Q: The target is a type II toxin-antitoxin system VapC family toxin from Sphingomonas.

Target sequence: MRILLDTHFLIWLATDDQVLSRAEQRLLKAADTTILLSTISIWELRVKEAAQARRGKTEPALLAGDAITFARLNELPILAPHVDDYAAPLVPPITHTDPFDEMLLVHAQQLGAKLLTRDDRLSGHALAASPV

Starting nanobody, numbered sequentially like the target: QVQLQESGGGLVQAGGSLRLSCAASGSIYKKLESGWYRQAPGKQRELVAAIQVIKGIKYANSVKGRFTISRDNAANTVYLQMNSLKPEDTAVYYCNVYVLTYGRRIYEYWGQGTQVTVSS

A: All structures and outcomes here are computed rather than measured, and each effect comes from comparing predicted interfaces.

Q: What does R to E at position 105 of the binder do?

A: Predicted affinity decreases sharply. In the starting design, R105 in CDR3 lies against the target's L63 and forms a salt bridge with its D66. The mutant has no reliable docked arrangement, plausibly because glutamate puts a negative charge beside that aspartate. The starting design remains the current lead.

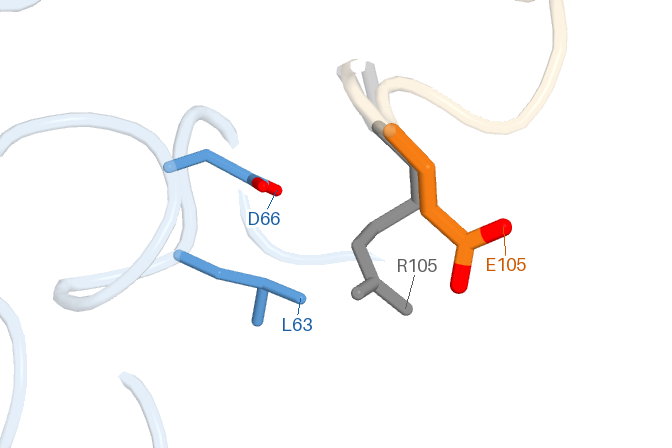
R to E at binder position 105 near target L63 and D66, with the old side chain gray, the new one orange and target residues blue. Each close-up shows one of several predicted models, with close polar atoms joined by dashes; the text goes by what most predictions agree on, which may be fewer bonds.

Q: What about L to E at position 32, in CDR1?

A: Predicted affinity is essentially unchanged. Leucine only grazes the target's A14 and F70, and glutamate grazes those and L73, so this side chain seems to contribute little here. Elsewhere, the binder's K30 trades its salt bridge with target D17 for a hydrogen bond to the L13 backbone, and binder I106 picks up target T69. The edit is not kept.

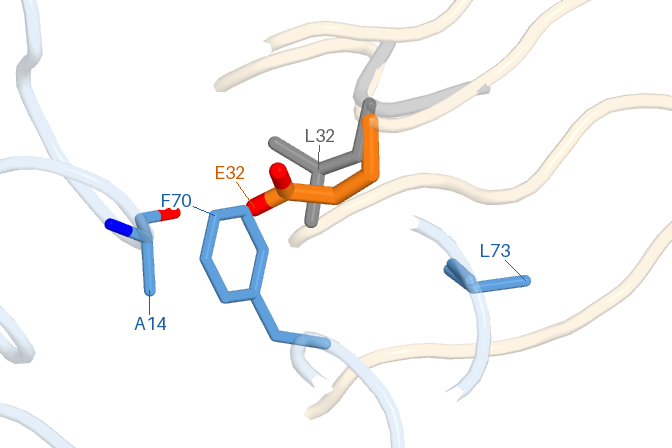
L to E at position 32, with target A14, F70 and L73.

Q: And I to H at position 54, in CDR2?

A: There is a large decrease in predicted affinity. I54 nestles among the target's L13, F70, N74 and L76, while its backbone hydrogen-bonds to N74. With histidine, the complex cannot be modelled with confidence. A flat, polar ring probably suits this mostly hydrophobic patch poorly, and isoleucine stays.

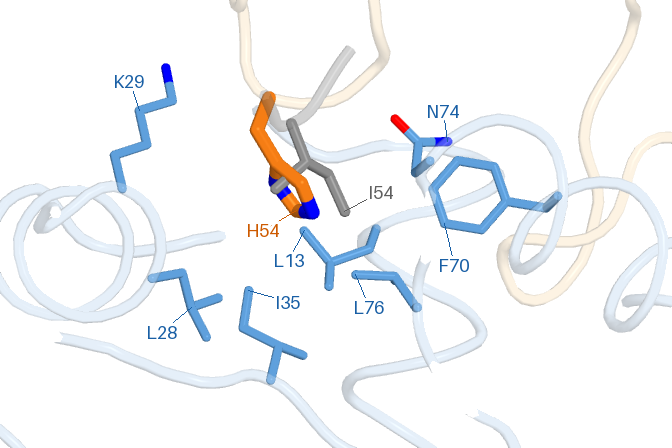
I to H at position 54, laid onto the earlier design's pose, with target residues including L13, F70, N74 and L76.

Q: How does R to Y at position 105 fare?

A: Predicted affinity decreases steeply, so arginine stays. Tyrosine could in principle cover the target's L63, but it cannot form the salt bridge with D66, and no convincing pose emerges. Since a neutral replacement suffers as an acidic one does, the loss of arginine's charge and reach probably matters in itself, apart from any repulsion.

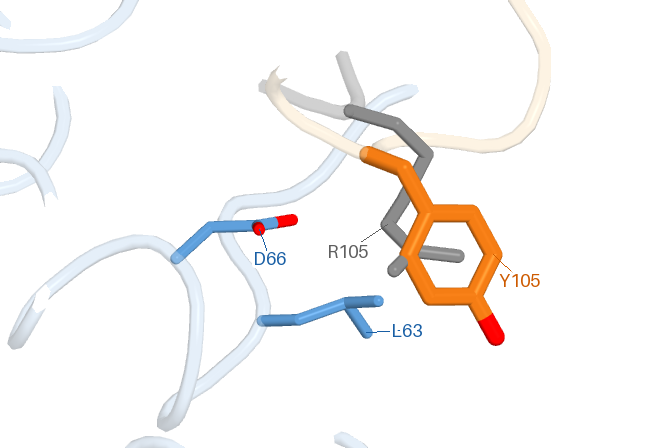
R to Y at position 105, with target L63 and D66.

Q: What happens next door, with I to Y at position 106?

A: Predicted affinity holds about level. I106 rests on the target's D66 and hydrogen-bonds to it through the backbone. Tyrosine loses that bond but makes one to the A14 backbone, and it lies against A14, D66 and F70. Meanwhile binder K30 gains a salt bridge with target D16, and binder R104 leaves target A61. The gains and losses appear to cancel, and the lead stands.

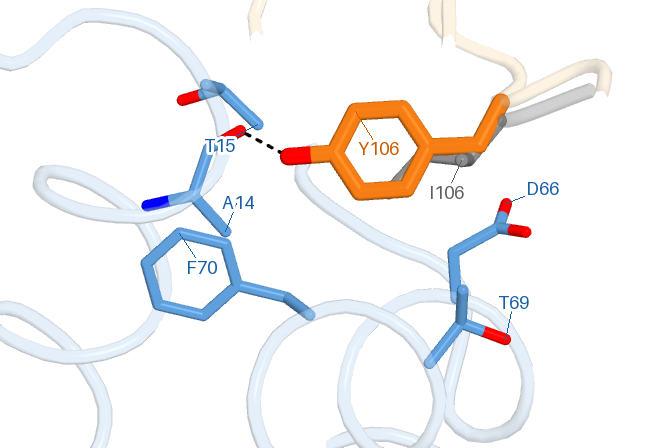
I to Y at position 106, with target A14, T15, D66, T69 and F70.

Q: What comes of K to R at position 30, in CDR1?

A: Predicted affinity increases. Lysine forms a salt bridge with the target's D17. Arginine keeps it and adds hydrogen bonds to the backbone of target L13 and A14. Its guanidinium group can donate hydrogen bonds in several directions, which likely lets it serve the acid and the nearby carbonyls together. This mutant becomes the current lead.

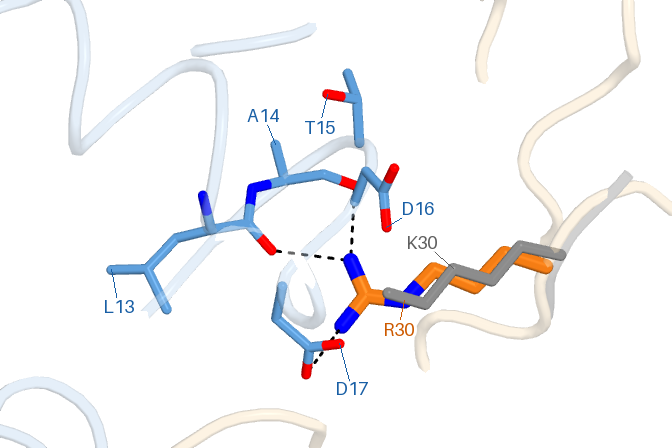
K to R at position 30, with target L13 through D17.

Q: On that lead, what does L to F at position 32 do?

A: It decreases predicted affinity. In the current lead, L32 sits against the target's F70, whereas the mutant's placement is uncertain. Glutamate was tolerated here in the starting design, so the trouble may be the ring's bulk and rigidity more than any need for leucine. The edit is dropped.

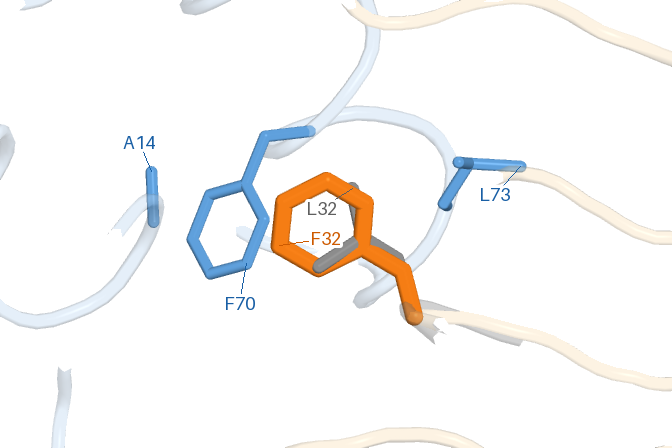
L to F at position 32, with target A14, F70 and L73.

Q: What about I to L at position 54?

A: Predicted affinity barely moves. Leucine reproduces isoleucine's contacts with the target's L13, F70, N74 and L76, including the backbone hydrogen bond to N74, and the neighboring binder V53 settles against F70. The patch appears to accept either shape of a hydrocarbon side chain this size. The lead keeps isoleucine.

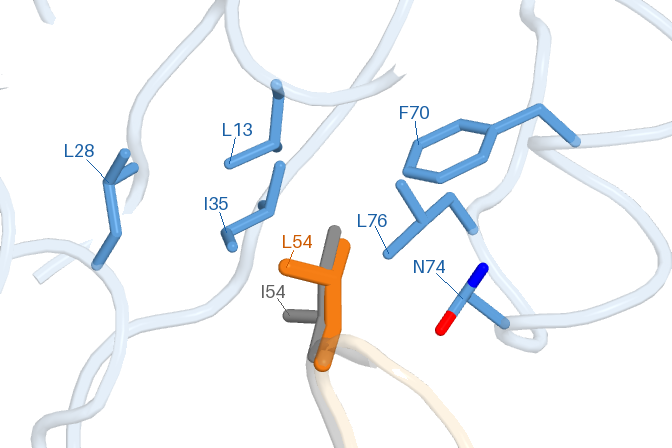
I to L at position 54, with target residues including L13, F70, N74 and L76.

Q: And Y to R at position 98, in CDR3?

A: Predicted affinity decreases greatly. The tyrosine lies across T69 and L73 on a target helix, and with arginine the binder finds no well-defined position. A broad ring can cover these uncharged side chains, while arginine probably brings a charge that has no partner there. Y98 stays.

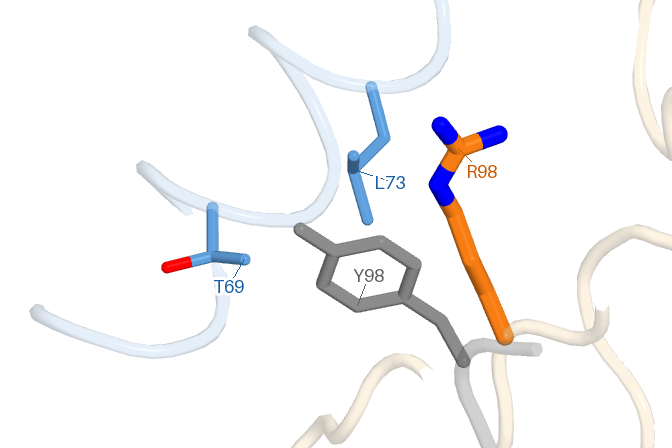
Y to R at position 98, with target T69 and L73.

Q: How about I to T at position 54?

A: A large decrease in predicted affinity rules it out. Isoleucine's fit against the target's L13, F70 and L76 gives way to an unreliable pose. Threonine is branched like isoleucine, but it is shorter and carries a hydroxyl, so branching alone does not seem to be enough.

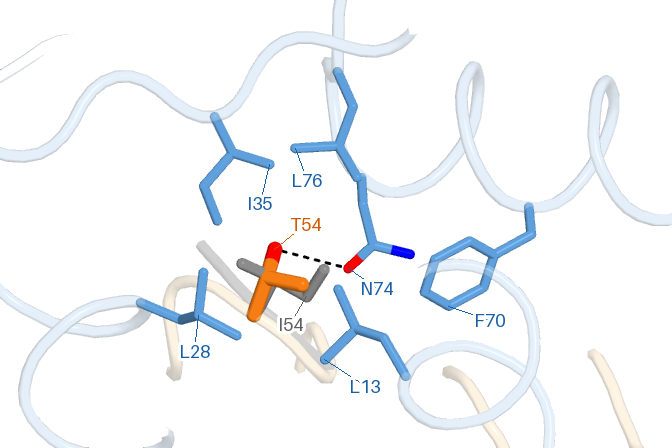
I to T at position 54, with target residues including L13, F70, N74 and L76.

Q: What does K to E at position 55, in CDR2, do?

A: Predicted affinity decreases markedly, and the edit is discarded. K55 only brushes the target's N74, E75 and L76, so its direct contacts don't explain why the mutant cannot be docked with confidence. Charge acts over a distance, though, and a glutamate close to the target's E75 may be repelled.

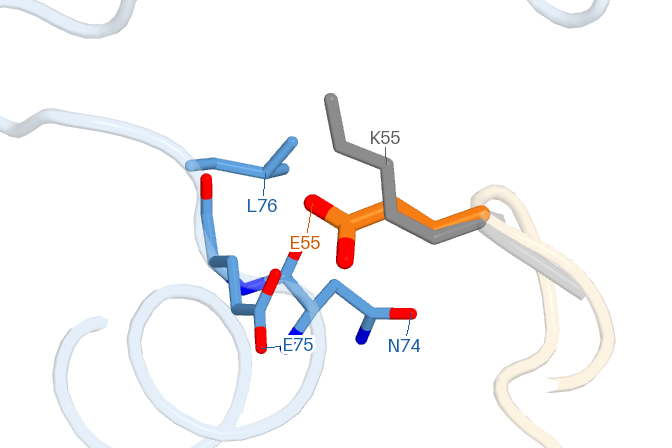
K to E at position 55, laid onto the earlier design's pose, with target N74, E75 and L76.

Q: And K to Y at position 58?

A: Predicted affinity decreases. K58, also in CDR2, forms a salt bridge with the target's E75, while tyrosine makes no lasting contact with the target. Binder V53 gains contact with target F70, but that apparently does not make up for the lost charge pair. The lead keeps lysine.

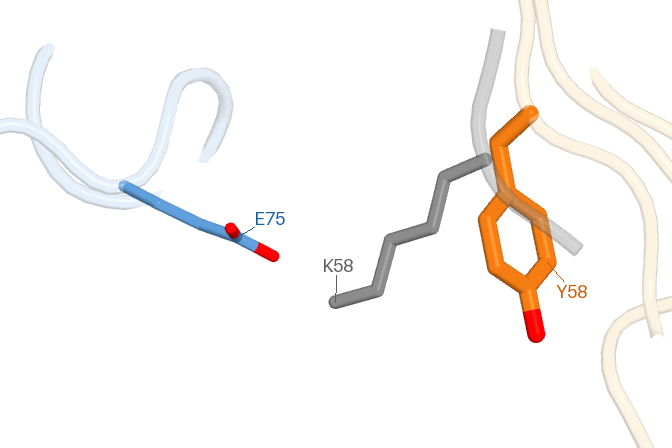
K to Y at position 58, with target E75.

Q: What is the result of I to S at position 54?

A: Predicted affinity decreases by a wide margin, so the lead is unchanged. Isoleucine fills the space between the target's L13, F70 and L76, and the serine mutant yields no trustworthy complex. Small and polar, serine would probably leave much of that surface uncovered.

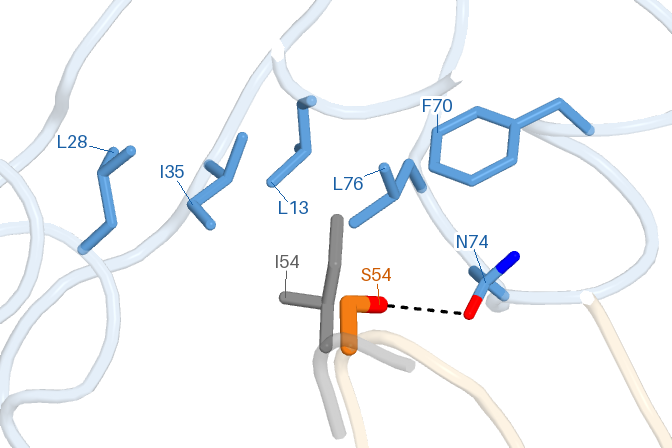
I to S at position 54, with target residues including L13, F70, N74 and L76.

Q: What about G to Y at position 103, in CDR3?

A: It makes no real difference to predicted affinity. Glycine is in faint contact with the target's E59, and tyrosine only skims P60 and A61. There seems to be room for a ring here, but little for it to lie against. The edit is not carried forward.

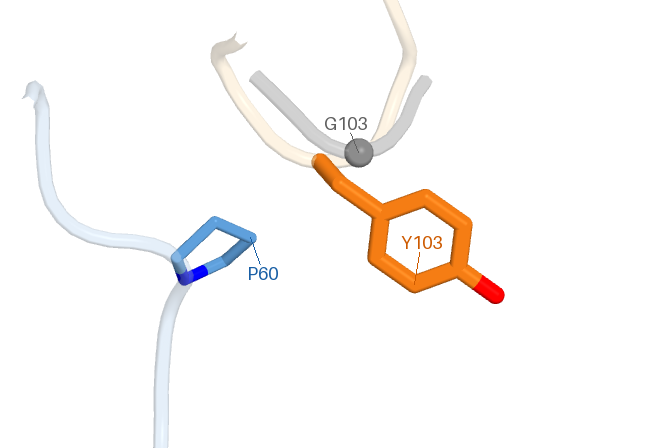
G to Y at position 103, with target P60.

Q: And I to N at position 54?

A: Predicted affinity decreases heavily. Isoleucine's contacts with the target's L13, F70, N74 and L76 are replaced by no dependable pose. Asparagine resembles leucine in shape but ends in a polar amide, so comparing the two suggests that this site needs hydrophobic character as well as volume. Isoleucine remains.

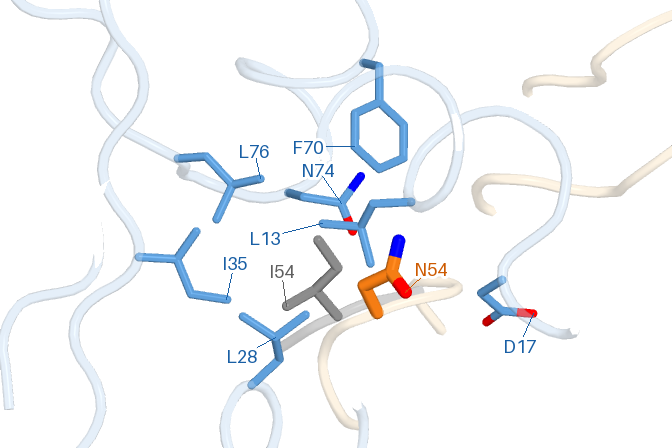
I to N at position 54, with target residues including L13, F70, N74 and L76.

Q: How does V to L at position 53, in CDR2, turn out?

A: Predicted affinity stays about the same. In the current lead, valine has only glancing contact with the target's D17 and N74. Leucine rests on F70 and makes a backbone hydrogen bond to N74. Valine makes those same contacts in the starting design, so they may reflect small shifts of the loop more than the longer side chain. Valine is retained.

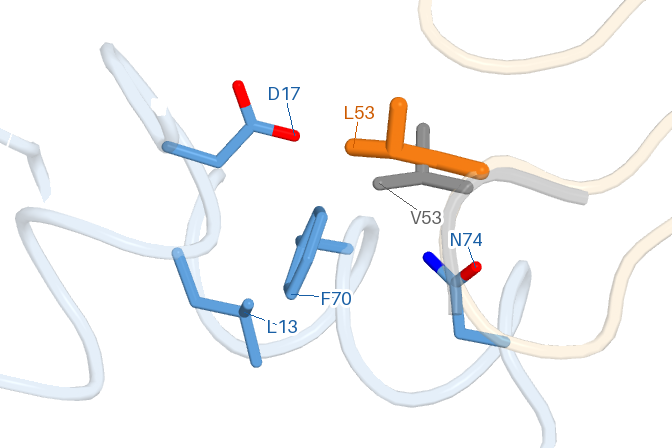
V to L at position 53, with target L13, D17, F70 and N74.

Q: What does R to Y at position 104, in CDR3, do?

A: Predicted affinity increases substantially. Arginine leans on the target's T15 without forming a salt bridge. Tyrosine keeps T15 and also covers P60 and A61 in a target loop, while binder Y29 gains a hydrogen bond to the T15 backbone. Aromatic rings often stack well on proline, and this small, uncharged surface likely suits a ring better than a flexible, charged chain. This mutant is now the current lead.

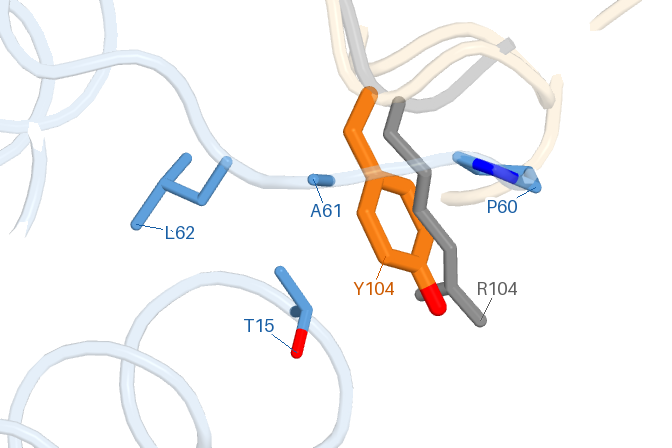
R to Y at position 104, with target T15, P60, A61 and L62.

Q: And Q to I at position 52, in CDR2?

A: Predicted affinity increases. Glutamine hydrogen-bonds to the backbone of the target's L73, whereas isoleucine gives up that bond and presses against L73 and N74. Binder K55 also gains a backbone hydrogen bond to target N74 and a salt bridge with E75. The benefit may come both from the hydrophobic contact and from a closer seating of the loop. The edit joins the current lead.

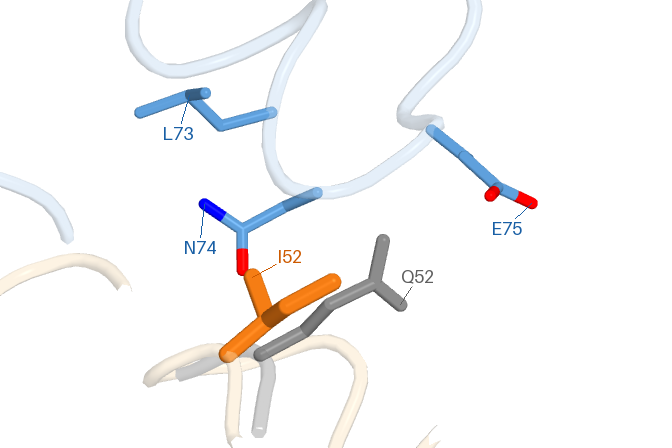
Q to I at position 52, with target L73, N74 and E75.

Q: Which design is best overall?

A: It is the one carrying K to R at position 30, R to Y at position 104 and Q to I at position 52. Its predicted affinity is far higher than the starting design's, and its interface is modelled with confidence.

Final sequence: QVQLQESGGGLVQAGGSLRLSCAASGSIYRKLESGWYRQAPGKQRELVAAIIVIKGIKYANSVKGRFTISRDNAANTVYLQMNSLKPEDTAVYYCNVYVLTYGYRIYEYWGQGTQVTVSS

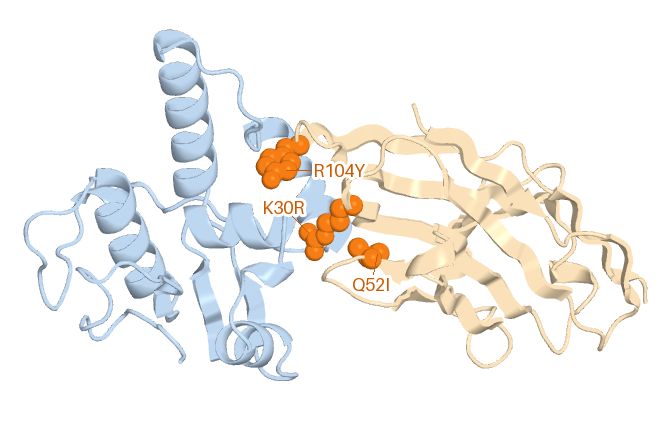
The whole final complex, with the target pale blue, the binder pale orange and the side chains that differ from the start as orange spheres.

Q: What does this target want from a binder?

A: The predictions favor hydrophobic cover for the target's L13, F70 and L73. That means isoleucine or leucine at binder position 54, isoleucine at 52 and tyrosine at 98. Another tyrosine, at 104, suits the surface formed by target T15, P60 and A61.

Around these contacts, they favor positive side chains facing the target's acids: arginine at 30 for D17 and the neighboring backbone, arginine at 105 for D66, and lysines at 55 and 58 for E75.

They disfavor polar side chains at 54, arginine at 98, phenylalanine at 32, glutamate at 55 or 105, and trading the salt bridge at 58 or 105 for tyrosine. Positions 53, 103 and 106 accept the larger side chains tried, but with no predicted gain.